User: Which surface of the target does this nanobody cover? The target is a glycosyltransferase subfamily 4-like N-terminal domain-containing protein from Pyrococcus furiosus.

Target: MDLAILSSYGLNSDGGGVKVYTQNLVKALQKRGIRLFLLIRKGEPTEVEEKLSKNQVFYVIKATRRLNKLKPKFVLSQGGWFTVIPTMIYKMLHPKAKIIHLYHTHCDPPKSVKQKIARNPSSHHL

Starting nanobody: QVQLQESGGGLVQAGGSLRLSCAASGNTSSRDAYGWYRQAPGKEREFVAAILGDGYARYADSVKGRFTISRDNAKNTVYLQMNSLKPEDTAVYYCASGAGEYWGQGTQVTVSS

The predicted pose of the binder on its target:
Amino acid sequence: MDLAILSSYGLNSDGGGVKVYTQNLVKALQKRGIRLFLLIRKGEPTEVEEKLSKNQVFYVIKATRRLNKLKPKFVLSQGGWFTVIPTMIYKMLHPKAKIIHLYHTHCDPPKSVKQKIARNPSSHHL
Amino acid sequence: QVQLQESGGGLVQAGGSLRLSCAASGNTSSRDAYGWYRQAPGKEREFVAAILGDGYARYADSVKGRFTISRDNAKNTVYLQMNSLKPEDTAVYYCASGAGEYWGQGTQVTVSS
């Protein structure tokens, strides 16, 4: 497993701009041979998507367990605290994993250099 | 770039068993995920089961305990063992990969009372 994506929405949900971004990212990565899996809160399951729970607390518990089974090289957290917490727990247990935090508020990335401070584990605005 | 061909469908009485096969060819990998879906007449296509490259399997609640998904990487083939079949399992069954990019043509499963 190369990449796990933690998100509220999957590829076929009504996530608006997050849906379109996620669809385009997944298509591009799959064309490059990247093996990925989505752990979602809402939407229908597919062969690359598992719905864990609509409840954010249960999502944290299930996503933490699922990440430890999948053992991805990269984790992309896409959403609020319920995607960040499992990602950080996984990073503590698997220090070689690479972590990306994606924060969708407006399509503008922040000008802040917070990335220097949050290098490992990485936490940054996009 | 990936072709999927389902087989093993047919007519079976309720309580019976069938084994579906999905042969994958083209640009495939042992790390690819595969899924089974079904569509009954007048209904939307629904998720049945999926298997990851590492062998982790997932099932719809309606089929848990009755259906088993498996894979043979040497043959590039995915299987769906369907036991304790019910009339409501009657549908066209589809194999899929590539996050919905590749689909087979489907195989009919009919479960009679």
């Amino acid at each position: 497993m190369d990449l796990a994506i933690l998100s509220s929405y999957g590829l076929n949900s009504d996530g608006g701009g997050v849906k379109v971004y996620t669809q385009n990212l997944v298509k591009a990565l799959q064309k490059r041979g990247i093996r990925l899996f989505l752990l979602i809160r809402k939407g229908e399951p597919t062969e690359v998507e598992e719905k864990l729970s609509k409840n954010q607390v249960f999502y944290v518990i299930k996503a933490t367990r699922r990440l430890n089974k999948l053992k991805p090289k990269f984790v992309l957290s896409q959403g609020g605290w319920f995607t960040v917490i499992p990602t950080m727990i996984y990073k503590m247990l698997h220090p070689k994993a690479k972590i990306i935090h994606l924060y969708h508020t407006h399509c503008d990335p922040p000008k802040s250099v917070k990335q220097k401070i949050a290098r490992n584990p990485s936490s940054h605005h996009l | 770039q990936v072709q999927l061909q389902e087989s093993g469908g047919g007519l079976v009485q309720a309580g019976g068993s069938l084994r579906l096969s999905c042969a994958a060819s083209g640009n495939t990998s042992s790390r690819d995920a595969y899924g089974w879906y079904r569509q009954a007449p007048g209904k939307e296509r629904e998720f049945v089961a999926a298997i990851l490259g590492d062998g982790y399997a997932r099932y719809a609640d309606s089929v848990k305990g009755r259906f088993t998904i498996s894979r043979d990487n040497a043959k590039n083939t995915v299987y769906l063992q369907m036991n304790s079949l019910k009339p409501e399992d009657t549908a066209v069954y589809y194999c899929a990969s590539g996050a919905g990019e590749y689909w087979g043509q489907g195989t009919q499963v009919t479960v009679s009372s």

Model: It covers the target's loop from P45 to E47, strand residues F37 and E50, R35, and helix residues R66 and K69. Numbering runs sequentially along each chain, without an antibody scheme. Every structure and outcome here is a computer prediction, with nothing measured in a lab. Each variant is compared with the reference, the best design so far.

User: What does E to R at binder position 101 do?

Model: It ranks about the same, so the reference stays. In CDR3, E101 has no steady target contact, and arginine only grazes the target's Q30 and K31.

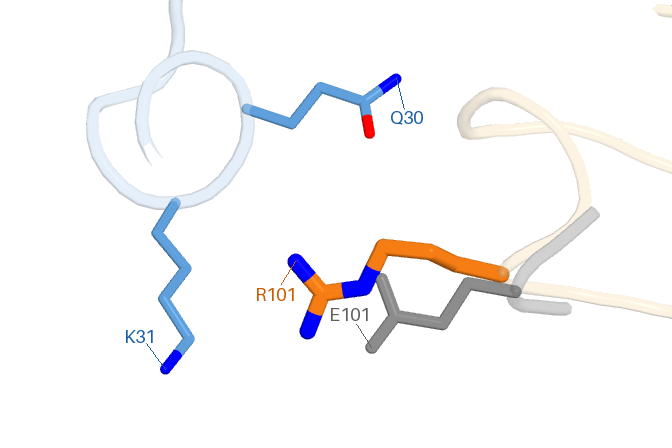
E to R at position 101, with the old side chain gray, the new one orange, and target Q30 and K31 blue. Dashes in these pictures mark polar contacts in a single prediction; some don't hold up in repeat predictions, and the text doesn't count them.

User: And A to L at position 33?

Model: This variant ranks lower. The CDR1 alanine rests against target E47. Leucine may be too bulky there, though the variant cannot be placed reliably enough to tell.

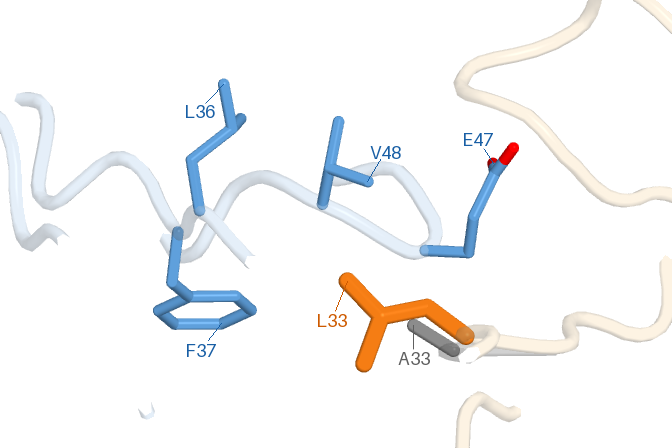
A to L at position 33, with target F37 and E47.

User: What about Y to R at position 56?

Model: It is predicted to bind far worse. The CDR2 tyrosine lies against target R66 and K69. The new pose is uncertain, but these positive residues would plausibly repel arginine.

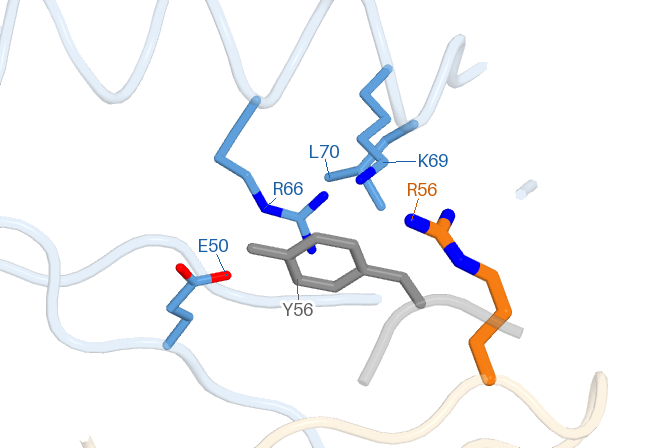
Y to R at position 56, with target R66 and K69.

User: How does L to Q at position 52 fare?

Model: The mutation is predicted to be tolerated, without a gain, and is not kept. Glutamine, similar in size to this CDR2 leucine, preserves the packing against target F37.

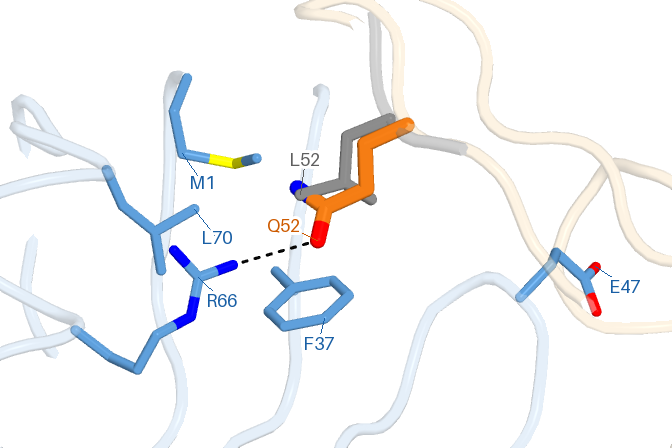
L to Q at position 52, with target F37 and E47.

User: And Y to T at position 56?

Model: It ranks far lower, with no dependable pose. Threonine adds no charge, so losing the tyrosine's broad ring against target R66 and K69 may explain both results at this position.

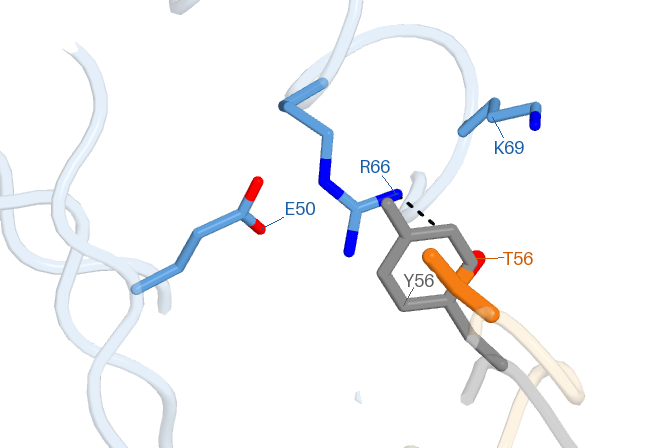
Y to T at position 56, with target E50, R66 and K69.

User: What about A to V at position 99 with G to D at position 100?

Model: The pair is predicted to be damaging. Both original CDR3 residues hydrogen-bond to target E47 through their backbones. Aspartate might repel that glutamate, but the variant's placement is uncertain and neither mutation is isolated.

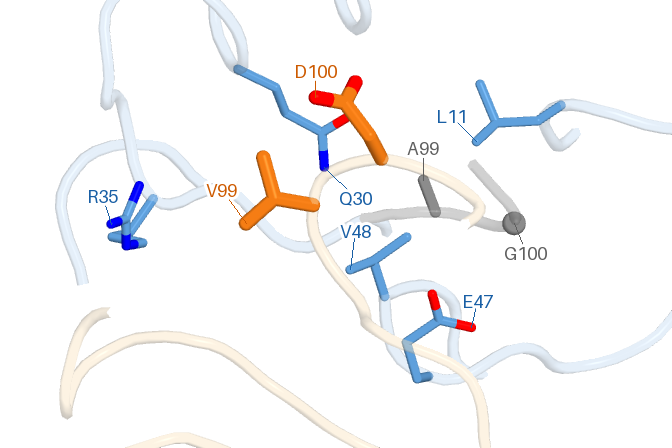
A to V at position 99 and G to D at position 100, laid onto the earlier pose, with target Q30 and E47.

User: And R to K at position 31 with A to S at position 96?

Model: The ranking is essentially unchanged, and neither is kept. In CDR1, lysine still touches the like-charged target R35 but lacks arginine's salt bridge to target D2. Binder D32 also loses its bridge to target R35, while position 96 still just brushes target E47. The contacts do not explain why these losses cost so little.

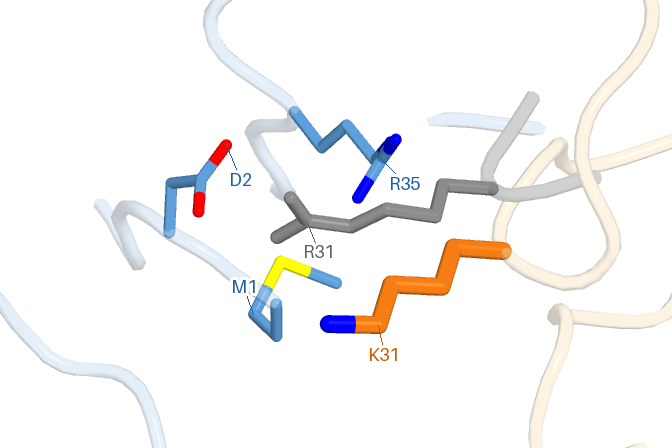
R to K at position 31, with target D2 and R35.

User: What does L to Y at position 52 do?

Model: It is predicted to bind worse. The space leucine occupies beside target F37 may be too tight for a ring, although no reliable pose confirms this.

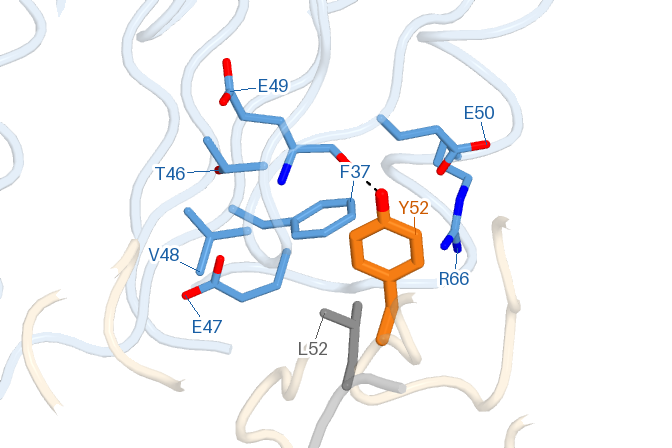
L to Y at position 52, with target F37, E47 and E50.

User: And R to S at position 31?

Model: This ranks higher and becomes the reference. Serine has no steady target contact, giving up the bridge to target D2, while binder D32 now packs against target R35. Removing a positive charge beside that arginine may help, something lysine did not do.

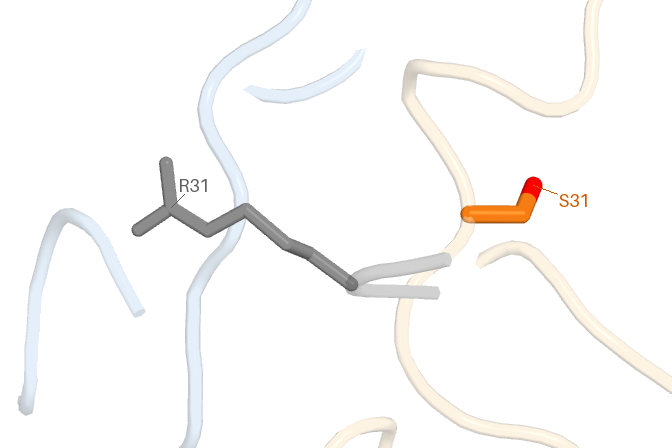
R to S at position 31, with the old binder laid onto the new pose.

User: What about G to Y at position 53 with G to R at position 98?

Model: Together they are predicted to be advantageous, and both join S31 in the reference. Where glycine had no steady contact, binder Y53 lies against target M1 and R35 and hydrogen-bonds to the M1 backbone. Position 98 goes from grazing target Q30 and E47 to packing against the first and bonding to the second through its own backbone.

Binder S31 now hydrogen-bonds to target R35 and the G33 backbone, while binder D32 and Y56 lose their packing against target R35 and R66, respectively. Either mutation could be driving the gain.

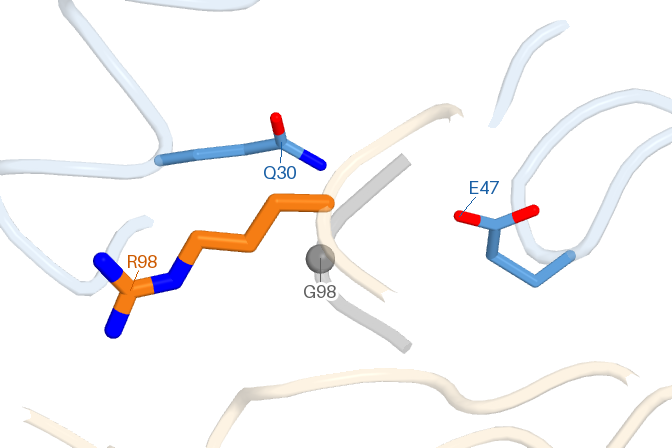
G to R at position 98, with target Q30 and E47.

User: And A to T at position 50 with A to H at position 99?

Model: The variant ranks far lower. Both alanines meet target E47, A50 by packing and A99 through its backbone. Larger residues may crowd it, but the pose is unresolved and the two effects cannot be separated.

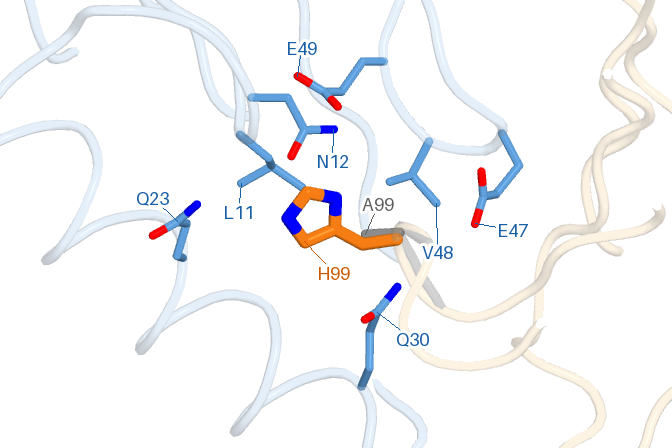
A to H at position 99, laid onto the earlier pose, with target Q30 and E47.

User: How does Y to I at position 53 fare?

Model: It is predicted to bind far worse. Isoleucine loses tyrosine's hold on target M1 and R35, and binder S31 loses its hydrogen bonds, although binder Y56 regains packing against target R66. The ring appears to steady the neighbouring CDR1 contacts too.

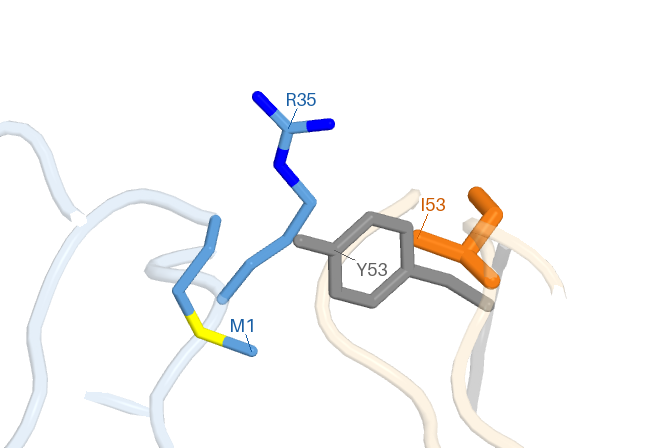
Y to I at position 53, with target M1 and R35.

User: What about L to W at position 52 with S to R at position 97?

Model: This pair is predicted to be severely damaging. Tryptophan reaches target M1 and L36 as well as F37, while position 97 still hardly meets target E47. However, binder S31 loses its hydrogen bonds, and framework Y37 loses its bond to the target E47 backbone. Bulk at 52 may shift the fit, consistent with the tyrosine result there, but R97 could contribute.

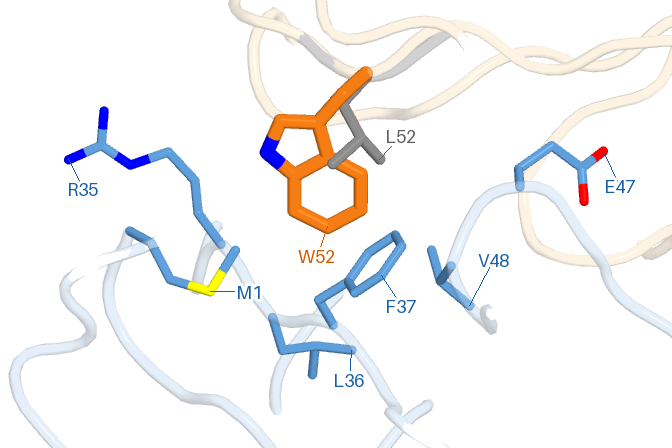
L to W at position 52, the old binder laid onto the new pose, with target M1, L36 and F37.

User: And Y to E at position 53?

Model: It ranks lower. Glutamate keeps contact with target R35 and adds a salt bridge, but lets go of target M1. Binder S31's hydrogen bonds disappear, as does binder R98's packing against target Q30. The bridge may explain why this costs less than isoleucine.

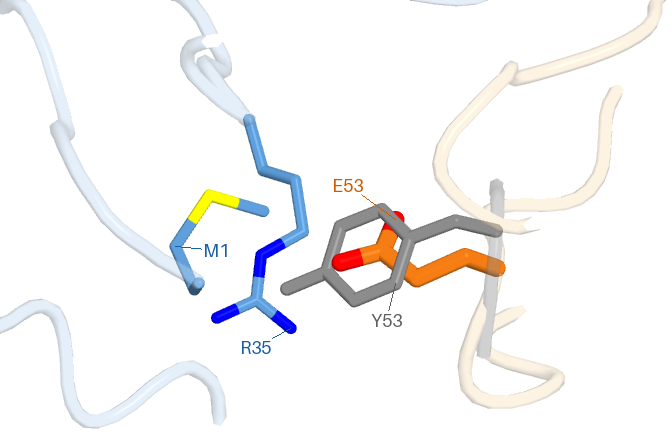
Y to E at position 53, with target M1 and R35.

User: What does A to L at position 50 do?

Model: Predicted binding is far worse. Leucine touches target F37 as well as E47, but binder R58 loses its packing against F37 and its bonds to the target backbone at T46 and E47. That arginine instead forms a salt bridge with target E50, close to the like-charged R66. Leucine seems to push it out of place.

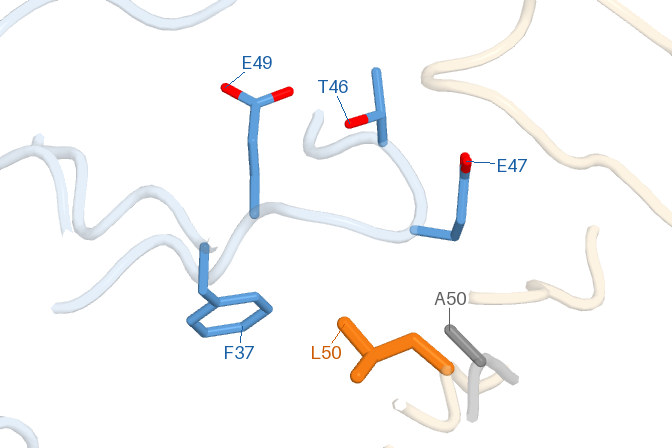
A to L at position 50, with target F37, T46 and E47.

User: And G to R at position 100?

Model: It is predicted to bind better and is carried into the reference. Arginine keeps the backbone bond to target E47 and adds packing against target T46, probably covering that loop more fully. Binder Y37 trades its bond to the E47 backbone for packing against that residue.

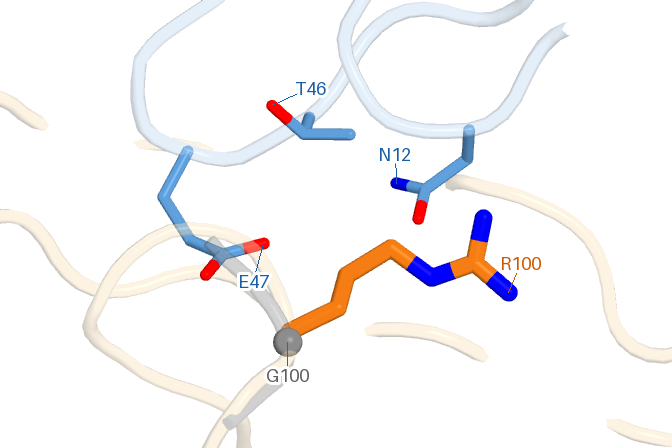
G to R at position 100, with target N12, T46 and E47.

User: What about S to Y at position 31?

Model: The variant ranks lower. Tyrosine still touches target R35 but loses serine's hydrogen bonds to it and to G33, and binder Y56 loses contact with target L70. A small polar residue seems to fit better here.

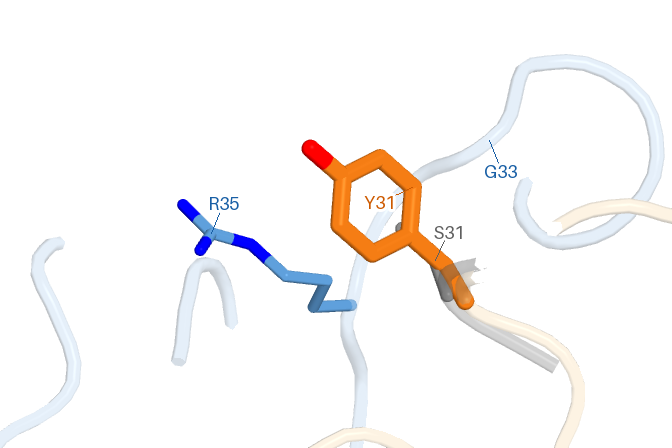
S to Y at position 31, with target G33 and R35.

User: And Y to N at position 53 with R to S at position 58?

Model: It ranks far lower and has no trustworthy pose. The mutations remove both the ring against target M1 and R35 and the arginine that bonds to the target backbone at T46, E47 and E49. Either loss could be responsible.

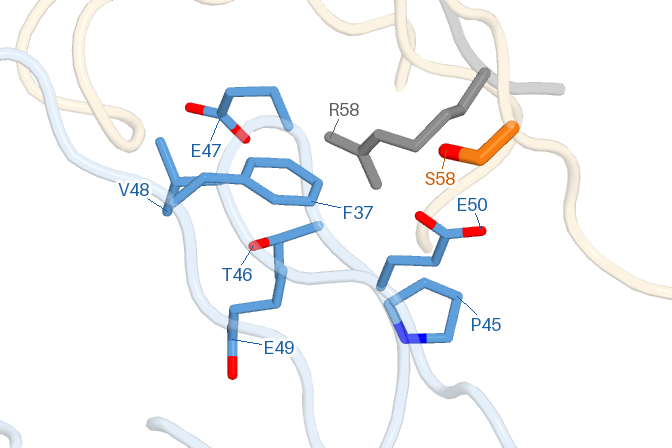
R to S at position 58, with target F37, T46, E47 and E49.

User: Which design comes out best?

Model: The one carrying R to S at position 31, G to Y at position 53, and G to R at positions 98 and 100. It ranks far higher than the start, with a confidently predicted interface.

Final nanobody: QVQLQESGGGLVQAGGSLRLSCAASGNTSSSDAYGWYRQAPGKEREFVAAILYDGYARYADSVKGRFTISRDNAKNTVYLQMNSLKPEDTAVYYCASRAREYWGQGTQVTVSS

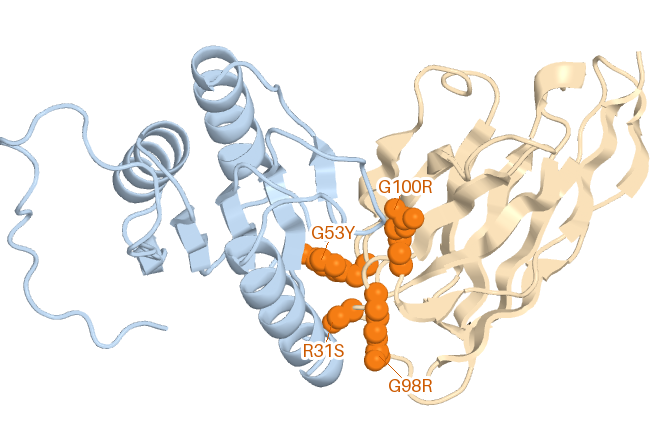
The final complex, with the target pale blue, the binder pale orange, and side chains that differ from the start as orange spheres.

User: What does this target want from a binder?

Model: The predictions favor enclosing target E47 with small alanines at binder positions 33 and 50, a hydrogen bond from Y37, and the CDR3 backbone at 99 and 100. Around that centre, binder F47 and R100 cover the target loop, R58 reaches its backbone, and R98 meets target Q30, though of these only R100 is tested alone.

They also favor tyrosine at 53 against target M1 and R35, tyrosine at 56 against the target helix, a small polar residue at 31, and a medium-sized one such as leucine or glutamine at 52. They disfavor extra bulk at 33, 50 and 52, large residues at 31, and replacing either tyrosine. Added contacts tend not to pay when existing hydrogen bonds are lost across the interface.